# Designing a nanobody against a CdiI immunity protein

This site poses a mixed chemical problem: exposed aromatic and small nonpolar side chains lie among many acidic ones, so a binder must cover a greasy surface while accommodating the charges around it. The target is a CdiI immunity protein domain-containing protein from Gammaproteobacteria. All structures and outcomes here are computed predictions, with no binding measured.

Target sequence: MKDFINIHDYIISSEIVGDWDGQEEEVTDRINSMIHQAYNMFPEDVSTESAEKLFDELWAAVAGQEFVIEAEYDELESWLDTFVRQKLDEIEYD

Starting nanobody: QVQLQESGGGLVQAGGSLRLSCAASGSIFNIRFMGWYRQAPGKEREFVAAIFRGGSESYADSVKGRFTISRDNAKNTVYLQMNSLKPEDTAVYYCAVLVKDGGLRLYWGQGTQVTVSS

Numbering is sequential along each chain, not by an antibody scheme. Each variant edits the incumbent, the best binder so far, and is compared with it. Edits carry forward only when a variant becomes the incumbent.

## Variant 1

Problem: What happens to binding with R32->N and F52->N?

Solution: Predicted binding gets much weaker, and no reliable pose emerges. In the incumbent, CDR1's R32 forms salt bridges with target E52 and D56, while CDR2's F52 packs against target D56, E57 and A60. Asparagine offers neither the charge nor the ring, and either loss could matter.

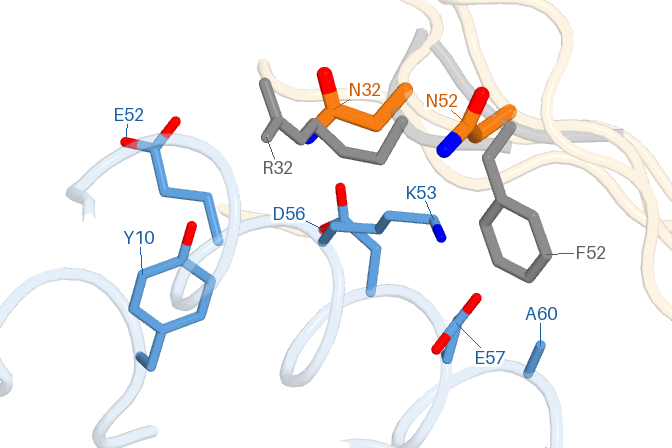
R32->N and F52->N overlaid on the earlier pose near target E52, D56 and A60, with old side chains gray, new ones orange and target residues blue. Each close-up shows one of several predicted models, with close polar atoms joined by dashes; the description keeps to bonds found in a majority of the models.

## Variant 2

Problem: Would F52->I be worth keeping?

Solution: No, predicted binding declines. Isoleucine still meets target D56 and E57 but loses A60, suggesting that the ring's reach matters beyond its greasiness.

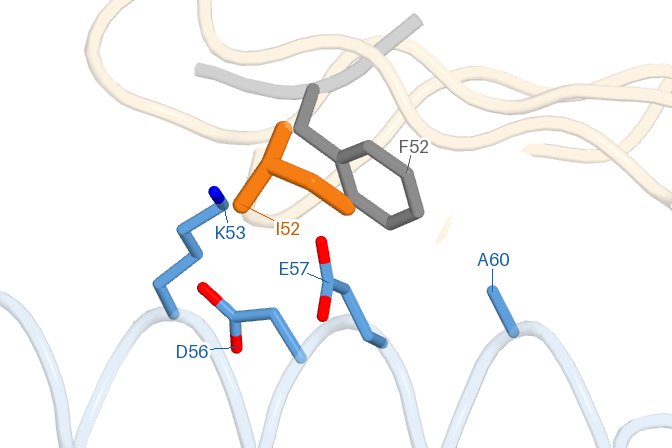
F52->I beside target D56, E57 and A60.

## Variant 3

Problem: Would L98->E with L104->R be a step backward?

Solution: Yes, a large one in the model, which finds no dependable pose. Both CDR3 leucines rest on target W59, and L104 also on target Y10. Placing charges on this aromatic patch is probably costly.

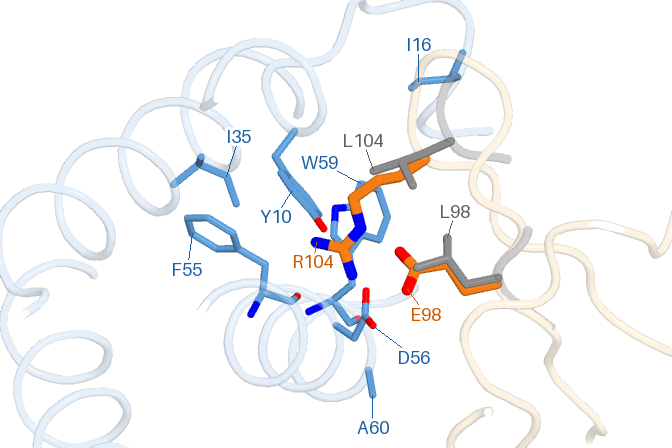
L98->E and L104->R overlaid on the earlier pose near target Y10 and W59.

## Variant 4

Problem: How does binding respond to K100->R and R105->K?

Solution: Predicted binding is roughly unchanged. In CDR3, position 100 trades a salt bridge with target D9 for a hydrogen bond to its backbone, while 105 grazes target I16 either way. Both edits preserve positive charge, which may explain the tolerance.

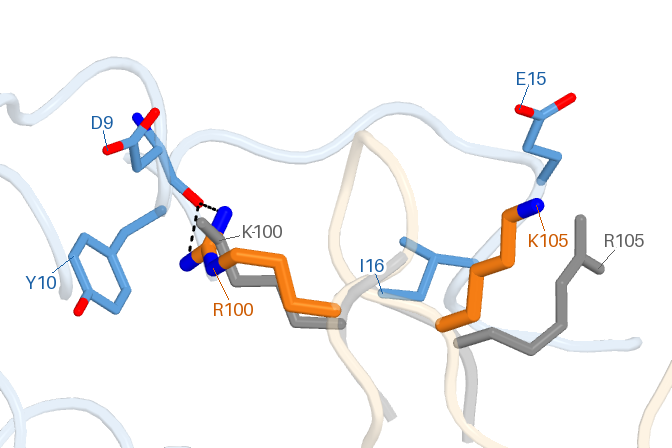
K100->R and R105->K near target D9 and I16.

## Variant 5

Problem: Would F33->L and F52->K be worth adopting?

Solution: No, predicted binding falls sharply, leaving the pose uncertain. CDR1's F33 covers target W59 and A60, and F52 also reaches that alanine. Removing both rings probably leaves too little flat surface against this helix.

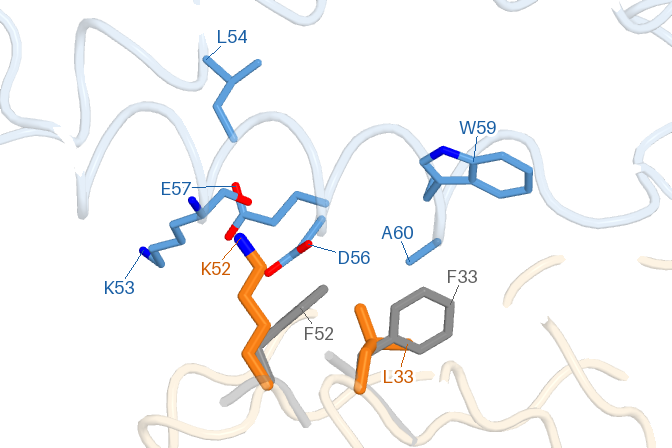
F33->L and F52->K overlaid on the earlier pose near target D56, W59 and A60.

## Variant 6

Problem: Would F33->I with A50->R set the binder back?

Solution: Yes, predicted binding worsens greatly, with no convincing pose. The ring over target W59 goes, and CDR2's A50, which just brushes target A60, becomes long and charged. Lost packing, crowding or both could be responsible.

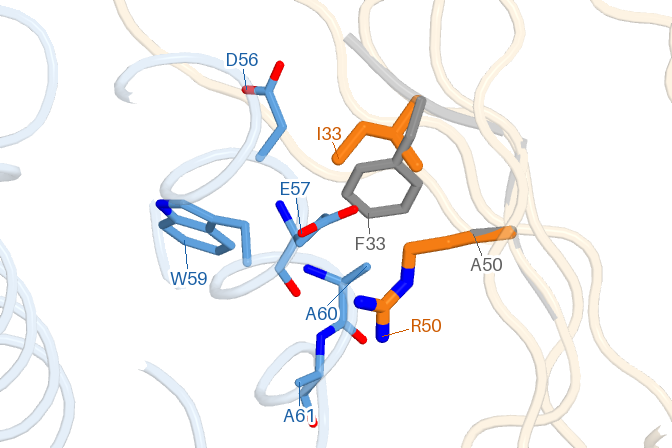
F33->I and A50->R overlaid on the earlier pose near target W59 and A60.

## Variant 7

Problem: What happens with K100->R and L104->Y?

Solution: Predicted binding improves, and this becomes the incumbent. Y104 keeps leucine's contacts with target Y10 and W59, adds I12 and F55, and hydrogen bonds to D56. R100 leaves the salt bridge with target D9 for one with E52 and packs on Y10. Tyrosine plausibly suits a nonpolar patch with an acidic rim, though the edits may work together.

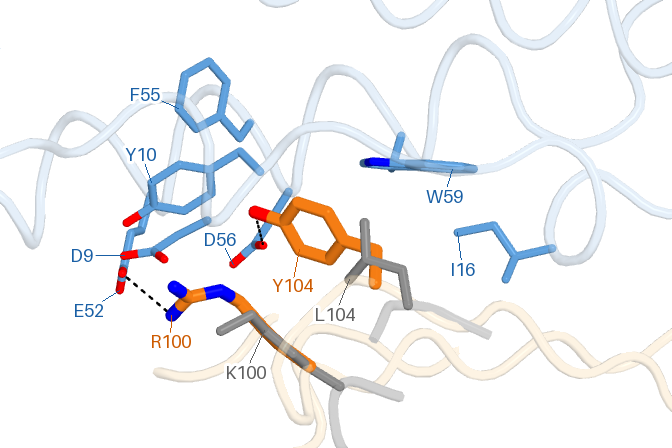
K100->R and L104->Y among target Y10, E52, F55, D56 and W59.

## Variant 8

Problem: Would F33->M and F52->R be worth keeping?

Solution: No, predicted binding drops steeply, and the pose is unresolved. Flexible chains replace both rings around target A60. Arginine could in principle pair with target D56 or E57, but that apparently cannot replace the packing.

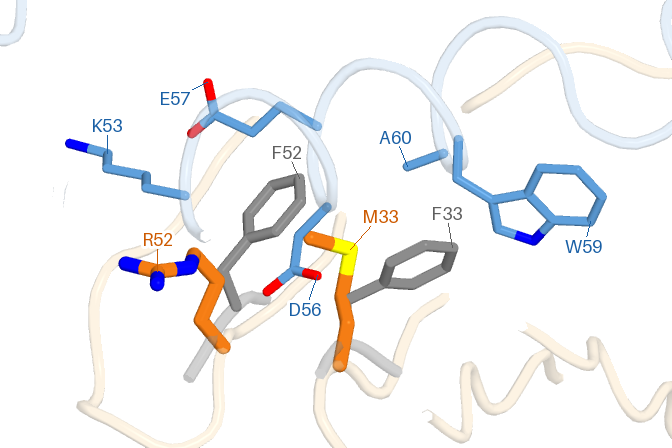
F33->M and F52->R near target D56, E57, W59 and A60.

## Variant 9

Problem: Would L98->N with L106->I be a step backward?

Solution: Yes, predicted binding is far worse, and the pose shifts. Position 98 loses target W59 and finds no stable partner. CDR3's position 106 leaves target A63 and only skims E15 and I16. Polar asparagine may be a poor cover for tryptophan, but its effect is not isolated.

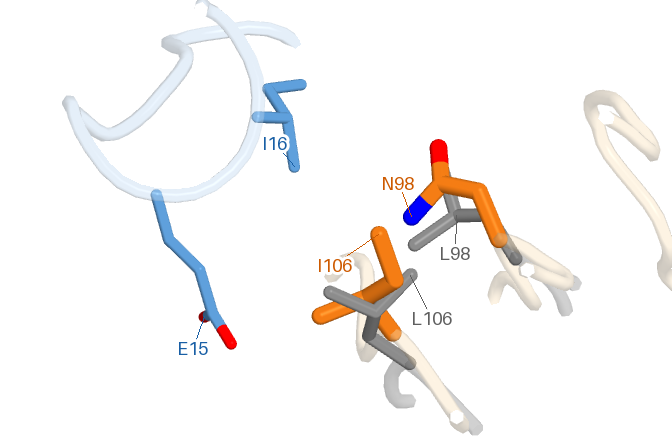
L98->N and L106->I near target E15 and I16, with the old binder overlaid on the new pose.

## Variant 10

Problem: How does binding respond to Y104->L and L106->F?

Solution: Predicted binding gets weaker. F106 adds target W59 to its contact with A63, but L104 retains only Y10. R100 also loses its salt bridge with target E52. New packing of F33 on target D56 and R100 on target D9 apparently does not compensate.

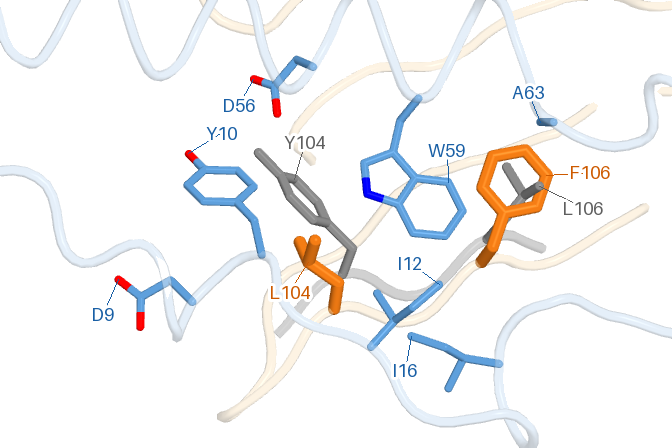
Y104->L and L106->F near target Y10, W59 and A63.

## Variant 11

Problem: Would F33->D and R100->P be worth adopting?

Solution: No, predicted binding declines severely, without a trustworthy pose. Aspartate replaces the ring on target W59 and A60 and may repel nearby D56. Proline removes the charge paired with target E52 and could distort CDR3.

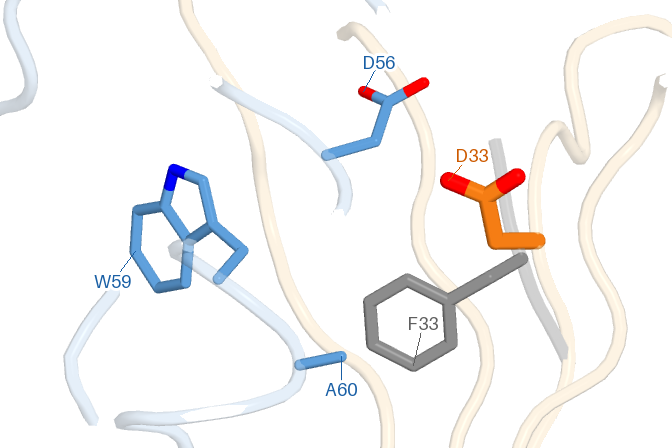
F33->D overlaid on the earlier pose near target D56, W59 and A60.

## Variant 12

Problem: Would F33->W with G54->D set the binder back?

Solution: No, it is a predicted step forward and the new incumbent. W33 keeps target W59 and A60, packs on D56 and hydrogen bonds to its backbone, as an indole can and a phenyl cannot. In CDR2, where glycine had no lasting contact, D54 forms a salt bridge with target K53. Binder F52 now packs on that lysine, and binder S56 hydrogen bonds to it. Either edit, or both, could supply the gain.

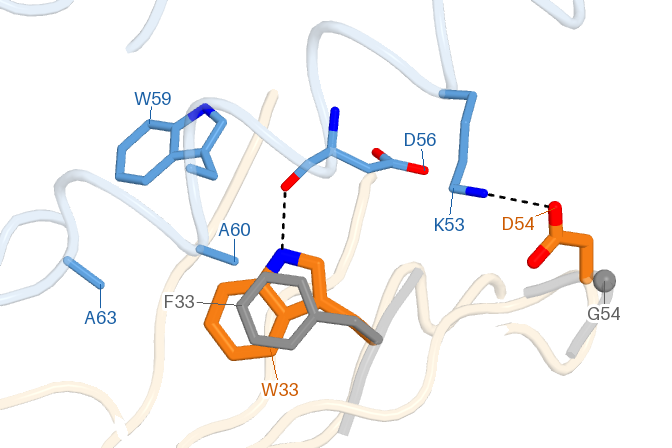
F33->W and G54->D near target K53, D56, W59 and A60.

## Variant 13

Problem: What happens with R100->L and G103->L?

Solution: Predicted binding weakens. R100 hydrogen bonds to the backbone of target D9, packs on Y10 and pairs with E52, whereas leucine merely brushes D9 and Y10. CDR3's L103 grazes more of the target than glycine, including I12 and I16, but never packs firmly. The lost polar contacts are a likely cost.

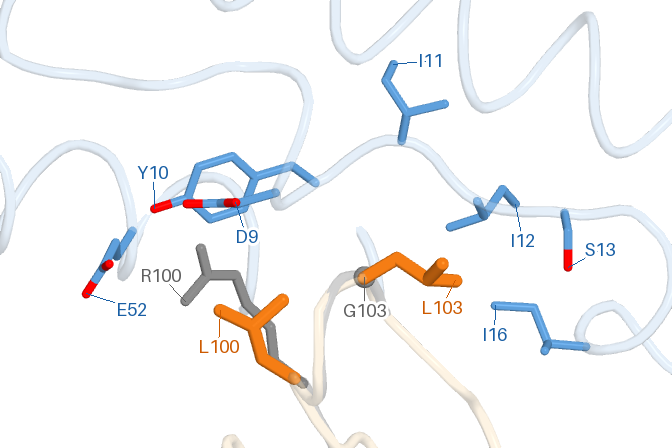
R100->L and G103->L near target D9, Y10, I12, I16 and E52.

## Variant 14

Problem: Would R32->G and R105->K be worth keeping?

Solution: No, predicted binding declines. Glycine gives up the salt bridges with target E52 and D56, and K105 loosens the contact with target I16, although Y104 gains packing and a backbone hydrogen bond at target D56. Since R105->K is tolerated in variant 4, R32 is the likelier cause.

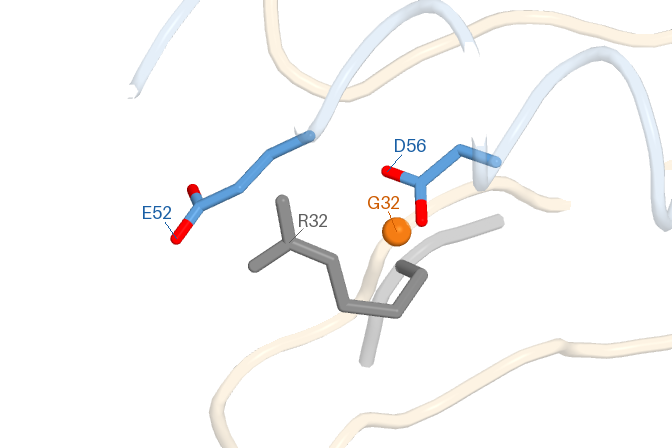
R32->G beside target E52 and D56.

## Variant 15

Problem: Would Y104->T be a step backward?

Solution: No, the prediction is more like standing still, so tyrosine stays. Threonine keeps target I12 and W59, loses Y10 and F55, and hydrogen bonds to the backbone of D9. R100 gains a salt bridge with target D56, and R32 packs on target E52. These gains may offset the missing ring.

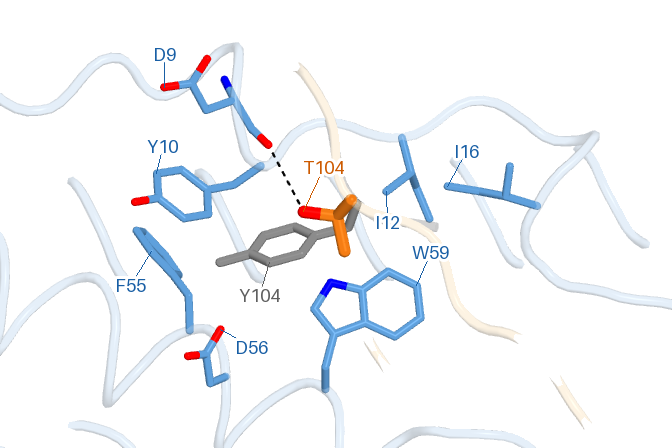
Y104->T near target D9, I12, F55 and W59.

## Variant 16

Problem: What happens with Y104->L alone?

Solution: Predicted binding gets weaker. Leucine holds target Y10, I12 and W59 but loses F55, while R100 gains packing on target D9 and again loses its salt bridge with E52. Because the smaller threonine does as well as tyrosine, size cannot be the whole explanation. A hydroxyl may help near the acidic rim.

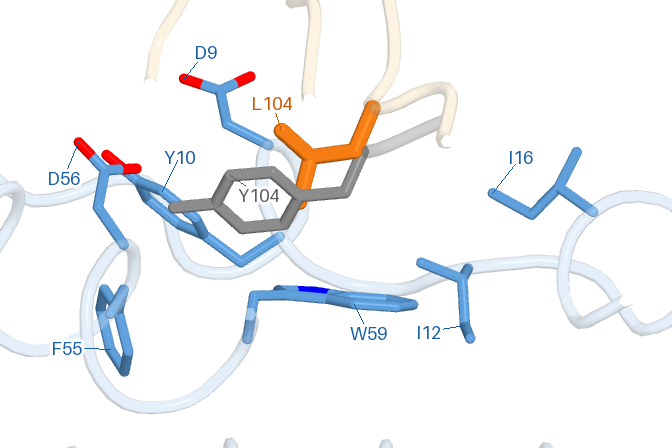
Y104->L near target Y10, I12, F55 and W59.

## Variant 17

Problem: Would L98->F be worth adopting?

Solution: Yes, predicted binding improves, making this the incumbent. Both side chains pack on target W59, so the contacts alone do not explain the gain. A ring may simply fit the indole better.

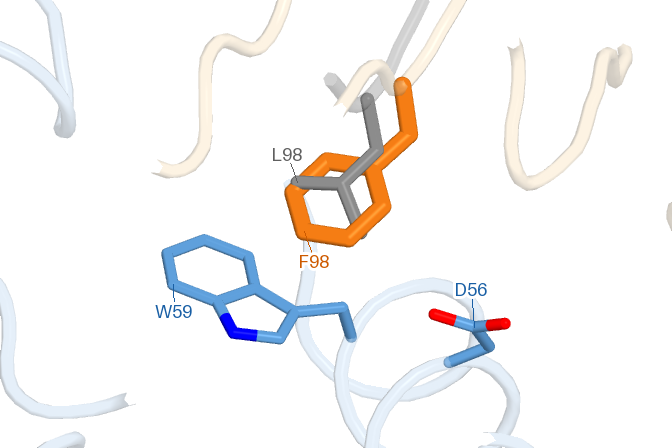
L98->F near target D56 and W59.

## What this target wants

The best design carries F33->W, G54->D, L98->F, K100->R and L104->Y. Its interface is modelled with confidence, and its predicted binding is far better than the starting nanobody's.

Final nanobody: QVQLQESGGGLVQAGGSLRLSCAASGSIFNIRWMGWYRQAPGKEREFVAAIFRDGSESYADSVKGRFTISRDNAKNTVYLQMNSLKPEDTAVYYCAVFVRDGGYRLYWGQGTQVTVSS

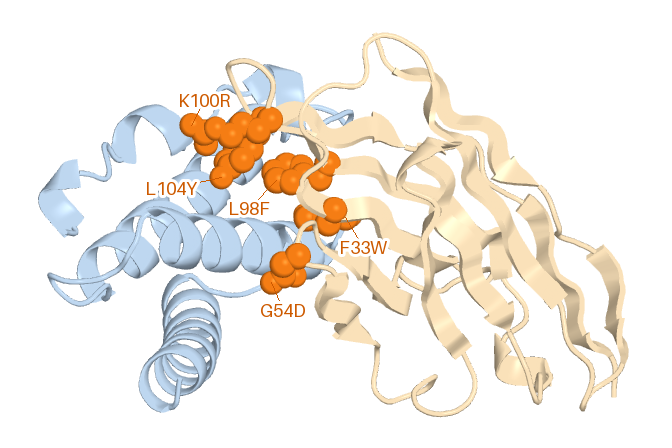
The whole final complex, with the target pale blue, the binder pale orange and side chains that differ from the start as orange spheres.

The predictions favor aromatic cover around target W59 and A60, supplied by binder W33, F52 and F98, with single edits supporting the rings at 52 and 98. Over target Y10, I12 and W59, binder position 104 does better with tyrosine or threonine than with leucine. Binder Y37, L106 and W108 cover target A63, though none is tested alone.

Around that core, they favor matched polar groups: binder R32 against target E52 and D56, and binder D54 against target K53. Binder R100 ends up hydrogen bonded to the backbone of target D9 and packed on Y10, without its earlier salt bridge.

They disfavor removing the rings at binder 33 and 52, placing charged or polar groups at 98, and stripping the positive charge from 32 or 100. Most of these warnings come from paired edits, so the share of each position remains uncertain.